Fitting a nanobody to a mixed charged and greasy surface on a 2'-5' RNA ligase

The target is a 2'-5' RNA ligase from Clostridiaceae, and the sequence shown may be one domain of it. The binder is a nanobody. The chemical problem is that the chosen site offers two different surfaces side by side. One is a helix with acidic and basic side chains around a few greasy ones. The other is a strand whose backbone is open to pairing, flanked by small nonpolar residues and a proline. A binder has to answer charge with charge, cover the greasy patches and leave no polar group stranded.

Target sequence: MKYYLVALLDKESGKAIENSTRHLIKKIKPKKKTAFYGIVLETIEDPDLFKLEEIIKDMAKPIRLFKIDVQGQLSYDEKLKTIGLEVMNFGYVKSLSRNFNTMLSLHGFKVREESEVEEKESVQLVLYNGGITKDLNQHQNVLRKNAGIRYRVDRFELWKNFNFKKDSVVATIPLKDPNIISL
Starting binder sequence: QVQLQESGGGLVQAGGSLRLSCAKSGRSSNFNVAGWFRQAPGKEREFVAAIDWEKGFTNYADSVKGRFTILRDKGMNTAYLQMNSLEPEDTAVYYCAAGEYLFTRASSYEFWGQGTQVTVSS

A model of the two together, with the target as the first chain:
């Protein structure tokens, strides 16, 4: 069984991205609509959940709320079968994904190949899952209206299945604001 | 060290409502989540709902979504489980638990109450 570590937009950012992509959804007509807007940080096959949860919570402790910017460029992820938007300031998120990949691999988990994580030049904010590749060039202008909009990531989640199945969310890990921590 | 005490269980007819309470005492800056689990006779303990004290994030088992609501009152150090539209399949011992994050696995919660019986008659 495959598990997914996902970084998710807060409620207000999710509403904002949903509103700005509503017309795209009408044109693409994906097989399944999803209410989740987020970034897949890693995939884990057949994990020992005891060990997985301990490692993820330890790695997530120092991670705080952060913002992402997205471009109007649509992308398709062949491995995940997802259509989404490219993240402009992807360096931090890619570094998070790489760190999870390395640490989980060192502990013997079945994760994505290191080459797969390194070869991607960008990070995808997922809009739809279960879709197939279509002529994405017809929809490249979807985000001109959203230039300069920042979206906030407020939590990580561990999912037992990639959407649309009962009881798929097995963990929610809220991220903390650095300014709230008292020394 | 955290101490948890449940109350509010009882007998109710199908379609009825109950409200469970879980009073938390002791210091637990590291245990910012209250969870509810239930165990029916002959079954494994299963996740029902969890809430984060600080920010109020919630997670629900699909079997109870729309019928159950988890709430917290920080001033009273008490979490509540409002259970509406109860069915006989909801009959179980309900346990309150404390943990760090909103995990659905019982083993991820460190402190547990003694449990309160909920019985739903047809």
């Amino acid at each position: 069984m495959k598990y997914y570590l996902v970084a998710l937009l807060d409620k207000e950012s999710g509403k904002a991205i949903e509103n700005s992509t509503r017309h795209l959804i009408k044109k693409i007509k994906p097989k399944k609509k999803t209410a989740f807007y987020g970034i897949v940080l890693e995939t884990i096959e057949d994990p020992d959940l005891f060990k997985l949860e301990e490692i993820i919570k330890d790695m997530a402790k120092p991670i705080r709320l952060f913002k992402i910017d997205v471009q109007g460029q649509l992308s398709y992820d062949e491995k995940l079968k997802t259509i989404g938007l490219e993240v402009m300031n992807f360096g931090y998120v890619k570094s998070l994904s790489r760190n999870f990949n390395t640490m989980l691999s060192l502990h013997g988990f079945k994760v994505r190949e290191e080459s797969e994580v390194e070869e991607k030049e960008s990070v995808q904010l997922v809009l739809y899952n279960g879709g197939i590749t279509k002529d994405l060039n017809q929809h490249q202008n979807v985000l001109r209206k959203n230039a300069g909009i920042r979206y906030r990531v407020d939590r990580f989640e561990l999912w037992k299945n990639f959407n649309f199945k009962k009881d798929s969310v097995v963990a929610t890990i809220p991220l903390k604001d650095p300014n709230i921590i008292s020394l | 060290q955290v101490q948890l005490q449940e109350s509010g269980g009882g007998l109710v007819q199908a379609g009825g409502s109950l409200r469970l309470s879980c009073a938390k005492s002791g210091r637990s800056s590291n245990f910012n989540v209250a969870g509810w689990f239930r165990q029916a006779p002959g079954k494994e303990r299963e996740f029902v709902a969890a809430i984060d004290w600080e920010k109020g994030f919630t997670n629900y088992a699909d079997s109870v979504k729309g019928r159950f609501t988890i709430l917290r009152d920080k001033g009273m150090n008490t979490a509540y489980l409002q259970m509406n539209s109860l069915e006989p399949e909801d009959t179980a011992v309900y346990y309150c638990a404390a943990g760090e994050y909103l995990f659905t696995r019982a083993s991820s919660y460190e402190f547990w109450g003694q449990g309160t019986q909920v019985t739903v008659s047809s």

The helix contributes the target's Phe50, Glu53, Glu54, Lys57 and Lys61, and the strand runs through its Val170, Ala171, Thr172, Ile173 and Pro174. The binder reaches them mostly with its third loop, CDR3, while CDR2 covers the strand's far end. All structures here are modelled, and each effect is inferred by comparing how a structure predictor rates the interfaces, not by experiment. Each candidate below is compared with the current lead, which at the outset is the starting binder.

Problem: Assume Leu102Tyr + Ser108Phe were introduced in CDR3. Leu102 pairs backbone to backbone with the target's Thr172 and covers its Thr172 and Pro174; Ser108 hydrogen-bonds to the target's Glu53. Is binding to the target predicted to drop?

Solution: Yes, it is predicted to drop sharply, and the current lead stays. Neither new side chain is placed with confidence. Tyr is bulkier and more polar than Leu, which may suit this spot poorly, but the pair cannot show which change does the harm.

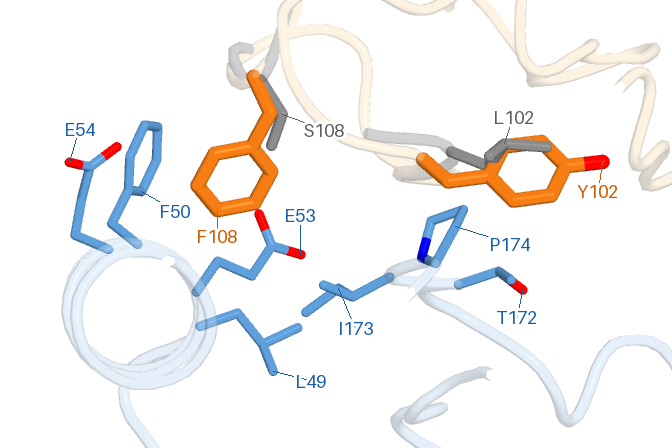
Leu102Tyr + Ser108Phe laid onto the earlier design's pose, with the old side chains gray, the new ones orange and target residues including Phe50, Glu53, Thr172 and Pro174 blue. These views use one predicted model apiece and draw its polar contacts as dashes; the text follows the consensus of the predictions, so the two can differ.

Problem: Does Phe57Tyr + Tyr101Gly disrupt the binder's association with the target? Phe57, in CDR2, rests on the target's Asp154, Arg155 and Pro174. Tyr101, in CDR3, covers its Lys57, Ile173 and Pro174.

Solution: Yes, association is predicted to be severely disrupted, so neither change is kept. The model settles on no clear position for either residue. Gly has no side chain to replace the ring of Tyr101, a likely part of the loss, though the share due to Tyr57 is unknown.

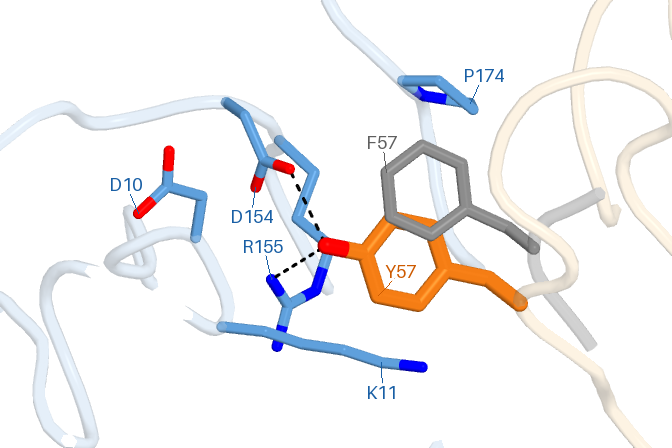
Phe57Tyr beside the target's Asp154, Arg155 and Pro174.

Problem: Characterise the binding outcome of Phe57Leu + Leu102Met. Phe57 lies against the target's Asp154, Arg155 and Pro174, while Leu102 combines backbone pairing to Thr172 with cover over Thr172 and Pro174.

Solution: Impaired binding is predicted, a plain loss rather than a collapse, and the current lead is unchanged. Leu57 keeps only Pro174. Met102 keeps the backbone pairing and Thr172 but leaves Pro174, and the binder's Glu100 loses its salt bridge with the target's Lys57. The smaller, non-aromatic Leu57 probably covers less surface, but the two changes are not separated.

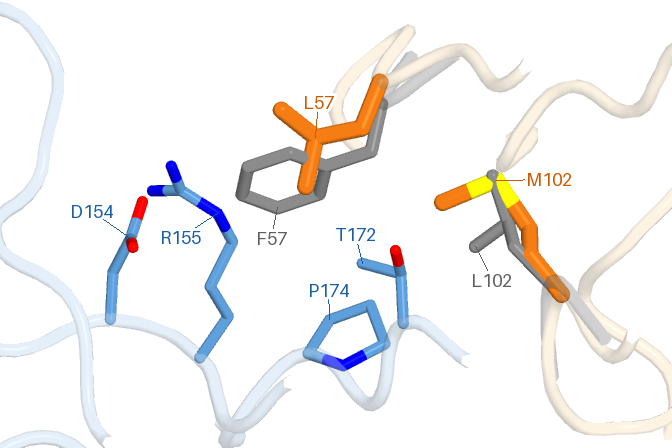
Leu102Met and Phe57Leu near the target's Asp154, Arg155, Thr172 and Pro174.

Problem: If you tried Lys55Arg + Thr104Val in the binder, what outcome for binding would you anticipate? Lys55, in CDR2, hydrogen-bonds through its side chain to the backbone of the target's Leu175. Thr104, in CDR3, pairs backbone to backbone with the target's Val170, packs against it, and adds a side-chain hydrogen bond to its backbone.

Solution: An improvement is predicted, and a clear one. This candidate becomes the current lead, so Arg55 and Val104 are carried forward. Arg55 keeps the bond to Leu175. Val104 gives up the side-chain hydrogen bond but keeps the pairing and the packing. A nonpolar side chain probably suits the target's Val170, though the gain cannot be divided between the two changes.

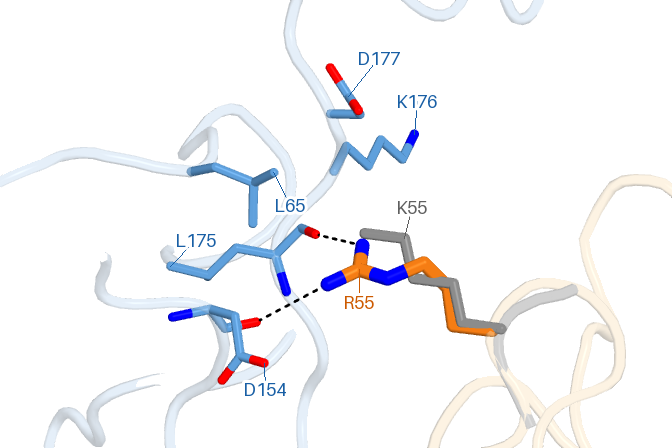
Lys55Arg near the target's Leu65, Asp154, Leu175 and Lys176.

Problem: Assume Phe103Tyr + Ser108Gln were introduced. Phe103 sits over the target's Glu53, Lys57 and Ala171, and Ser108 hydrogen-bonds to Glu53. Is binding predicted to drop?

Solution: Yes, a large drop is predicted, and the current lead stands. Tyr103 still touches Glu53 and Ala171 but no longer Lys57. Gln108 keeps the hydrogen bond to Glu53 and even gains packing on Phe50 and Glu53. These contacts do not explain so large a loss, nor which change causes it.

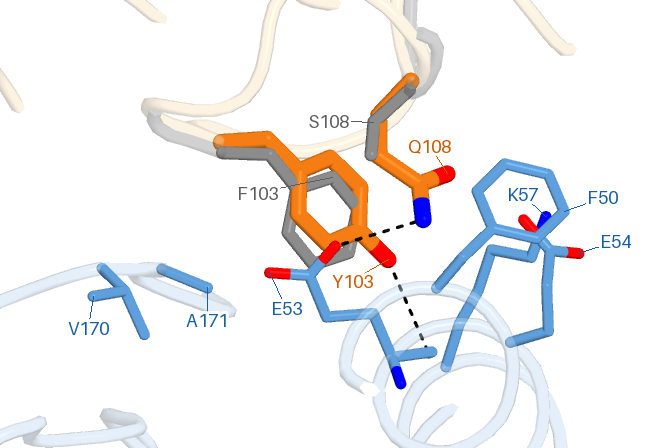
Phe103Tyr and Ser108Gln around the target's Phe50, Glu53, Lys57 and Ala171.

Problem: Does Leu102Tyr, now made alone, disrupt the binder's association with the target? Leu102 still pairs with the backbone of Thr172 and covers Thr172 and Pro174.

Solution: Yes, association is predicted to be strongly disrupted, and Leu102 stays. Tyr102 has no dependable modelled position. With no second change to share the blame, the larger, more polar side chain itself appears unsuited to this spot.

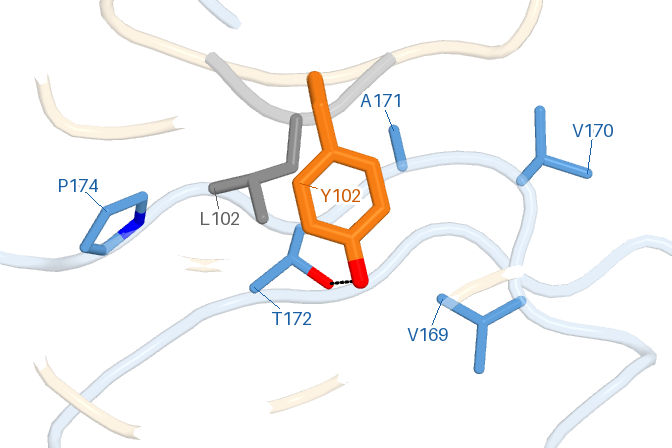
Leu102Tyr near the target's Val170, Ala171, Thr172 and Pro174.

Problem: Characterise the binding outcome of Tyr101Gln + Arg105Tyr. Tyr101 covers the target's Lys57, Ile173 and Pro174. Arg105 packs on Leu49, Phe50 and Glu53 and forms a salt bridge with Glu53.

Solution: Severely impaired binding is predicted, and both changes are dropped. Neither residue is confidently placed. Gln lacks the aromatic ring and Tyr lacks the positive charge that answers Glu53, so either loss could contribute.

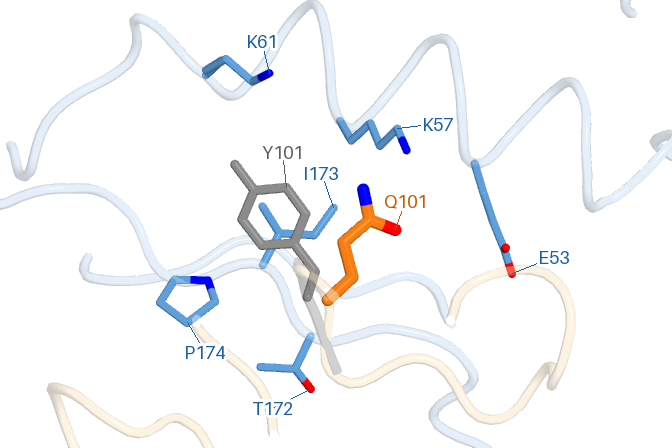
Tyr101Gln laid onto the earlier design's pose, near the target's Lys57, Ile173 and Pro174.

Problem: If you tried Glu100Tyr + Arg105Met, what outcome for binding would you anticipate? Glu100 forms salt bridges with the target's Lys57 and Lys61, while Arg105 forms one with Glu53 and packs on Leu49, Phe50 and Glu53.

Solution: A steep decline is predicted, leaving the current lead in place. Tyr100 merely rests on Lys57, and Met105 touches Leu49 and Phe50. The likely reason is charge: both changes remove a partner for a charged residue on the target's helix.

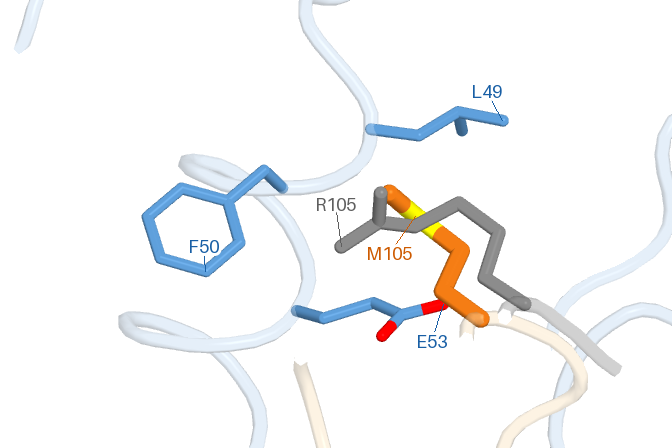
Arg105Met beside the target's Leu49, Phe50 and Glu53.

Problem: Assume Arg55Glu + Phe57Tyr were introduced in CDR2. Arg55 hydrogen-bonds to the backbone of the target's Leu175, and Phe57 covers Asp154, Arg155 and Pro174. Is binding predicted to drop?

Solution: Yes, it is predicted to fall far, and Arg55 and Phe57 remain. Neither replacement has a trustworthy position. Glu55 reverses the charge close to the target's Asp154, which probably hurts, but the effect of Tyr57 is again not isolated.

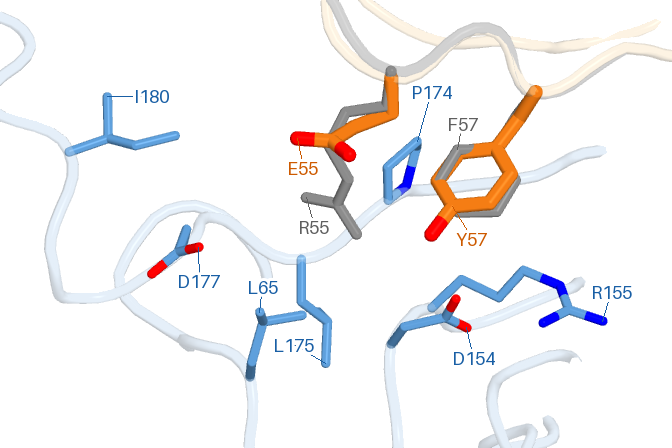
Phe57Tyr and Arg55Glu laid onto the earlier design's pose, near the target's Asp154, Arg155, Pro174 and Leu175.

Problem: Does Leu102Ile + Val104Glu disrupt the binder's association with the target? Leu102 pairs with Thr172 and covers it and Pro174; Val104 pairs with Val170 and packs on it.

Solution: Yes, association is predicted to be weakened, plainly but not drastically, and the current lead holds. Ile102 keeps the pairing and Thr172 but loses Pro174. Glu104 still touches Val170 without the backbone pairing. Phe57 gains Thr172, while the salt bridges from Glu100 to Lys57 and from Arg105 to Glu53 disappear. A charged side chain is probably a poor match for Val170.

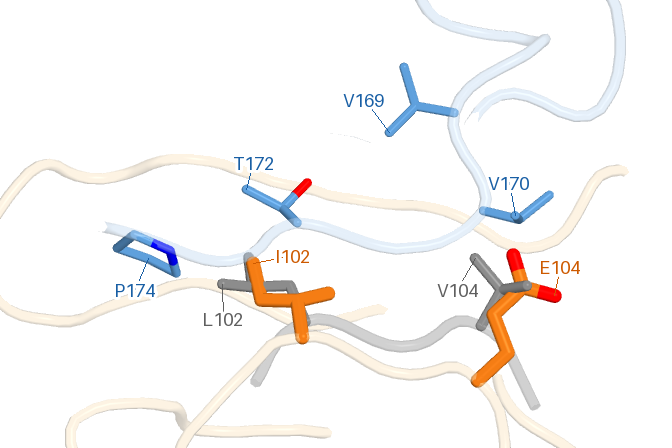
Leu102Ile and Val104Glu near the target's Val170, Thr172 and Pro174.

Problem: Characterise the binding outcome of Phe103Met + Arg105Trp. Phe103 covers the target's Glu53, Lys57 and Ala171; Arg105 packs on Leu49, Phe50 and Glu53 and bonds ionically with Glu53.

Solution: Badly impaired binding is predicted, and neither change is adopted. Met103 keeps its predecessor's contacts and adds Ile173. Trp105 reaches Leu49, Glu53, Leu158 and Val170, and Ser107 gains Phe50. Yet the salt bridge to Glu53 goes, as do both from Glu100, and Phe57 leaves Asp154. Added greasy contact probably does not repay the lost charge pairing.

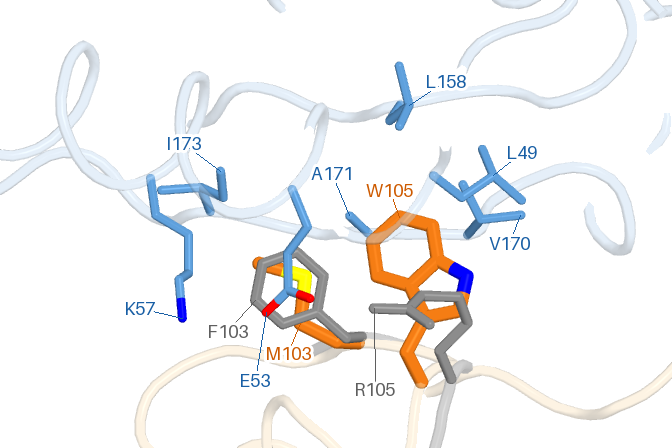
Phe103Met and Arg105Trp near the target's Leu49, Glu53, Lys57, Leu158 and Ala171.

Problem: If you tried Arg55Tyr + Ser107Leu, what outcome for binding would you anticipate? Arg55 hydrogen-bonds to the backbone of Leu175, and Ser107, in CDR3, only grazes the target's Phe50.

Solution: A large decline is predicted, and the current lead is kept. Tyr55 shifts to Pro174, Leu107 finds no lasting contact, and Leu102 loses Pro174. Losing the bond to Leu175 is a plausible cause, though Leu107 may share in it.

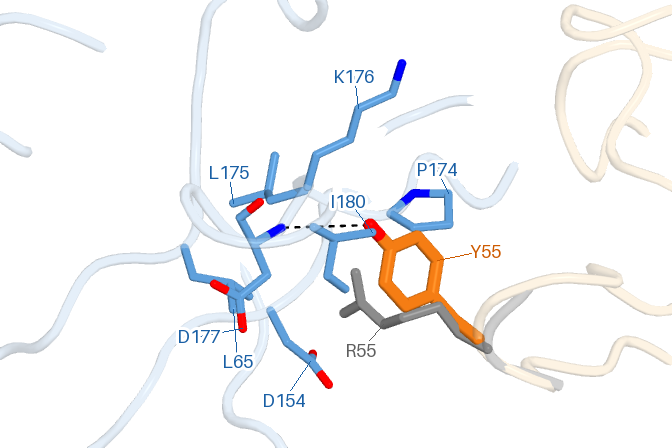
Arg55Tyr near the target's Asp154, Pro174, Leu175 and Lys176.

Problem: Assume Tyr101Arg were introduced on its own. Tyr101 covers the target's Lys57, Ile173 and Pro174. Is binding predicted to drop?

Solution: Yes, a large drop is predicted, and Tyr101 stays. The model cannot place Arg101 reliably. The ring is lost, as with Gly and Gln here, and a positive charge next to Lys57 probably makes matters worse.

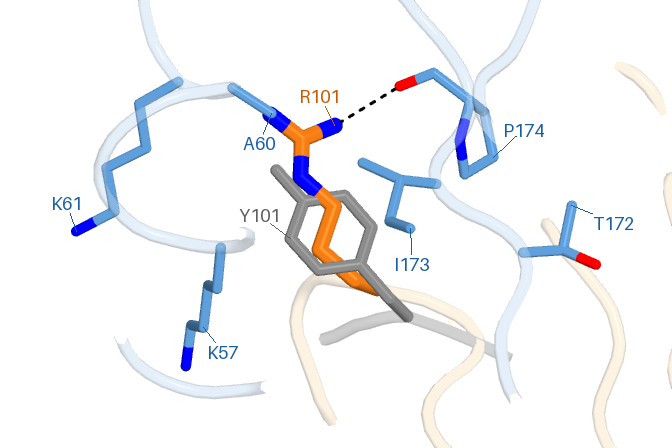
Tyr101Arg near the target's Lys57, Lys61, Ile173 and Pro174.

Problem: Does Leu102Ile, without any partner, disrupt the binder's association with the target? Leu102 pairs with Thr172 and covers Thr172 and Pro174.

Solution: No, association is predicted to be essentially unaffected, and with no gain to justify a switch, Leu102 remains. Ile102 keeps the pairing and Thr172 but not Pro174, and Arg105 loses its packing on Glu53. Ile is close to Leu in size and polarity, which probably explains the tolerance. It also suggests that Glu104 caused most of the harm when the two were combined.

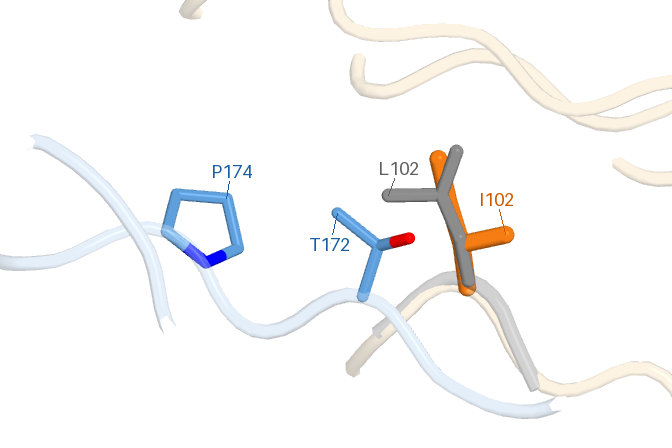
Leu102Ile beside the target's Thr172 and Pro174.

Problem: Characterise the binding outcome of Ser108Phe with Leu102 left in place. Ser108 hydrogen-bonds to the target's Glu53.

Solution: Greatly improved binding is predicted, and this candidate becomes the current lead. Phe108 packs on the target's Phe50, Glu53, Glu54 and Lys57, and Asn59 in CDR2 gains Val169. The cost is the serine's hydrogen bond and the salt bridge from Glu100 to Lys57. A large aromatic side chain probably gains more by covering Phe50 and its neighbours than the small serine did with one polar bond.

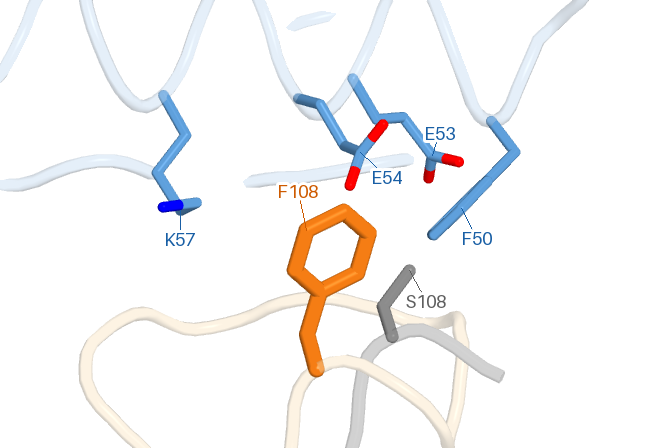
Ser108Phe over the target's Phe50, Glu53, Glu54 and Lys57.

The best design overall is therefore the starting binder with Lys55Arg + Thr104Val + Ser108Phe, predicted to bind far better than the start.

Final binder sequence: QVQLQESGGGLVQAGGSLRLSCAKSGRSSNFNVAGWFRQAPGKEREFVAAIDWERGFTNYADSVKGRFTILRDKGMNTAYLQMNSLEPEDTAVYYCAAGEYLFVRASFYEFWGQGTQVTVSS

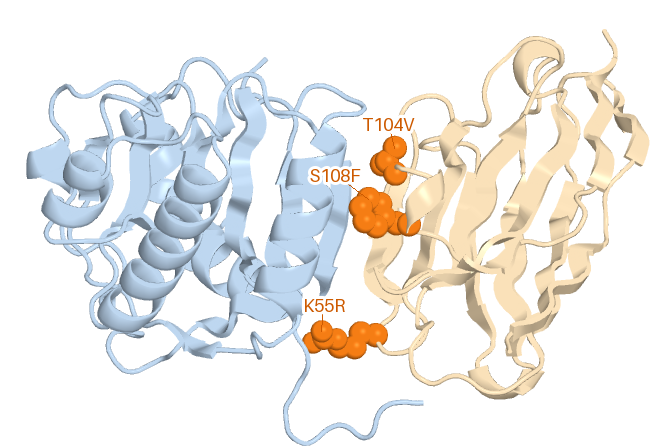
The whole final complex, target pale blue and binder pale orange, with the side chains that differ from the start as orange spheres.

What does this target want from a binder? The predictions favor an aromatic residue at 108, over the target's Phe50 and Lys57. They favor Tyr at 101, where Gly, Gln and Arg all accompany large losses, although only Arg is tested alone. At 102 they favor a compact aliphatic side chain: Leu and Ile are about equal, and Tyr is strongly disfavored. At 104 a small nonpolar residue such as Val suits the target's Val170, and an acid appears to harm.

Charge needs matching. Arg105 answers the target's Glu53, and Glu100 answers Lys61, with Lys57 within reach in some models. Every candidate that replaces either residue falls far, though always alongside another change. At 55, a basic side chain that can bond to the backbone of Leu175 looks best, while Glu and Tyr appear in poor combinations. Phe is the safest choice at 57 and 103, but no replacement there is tested alone. Asp62, which bonds to the target's Asp167 despite the like charge, is never varied, so its importance stays open.

The predictions advise against trading a matched charge for greasy bulk, placing positive charge beside Lys57, or judging a change by its number of contacts alone.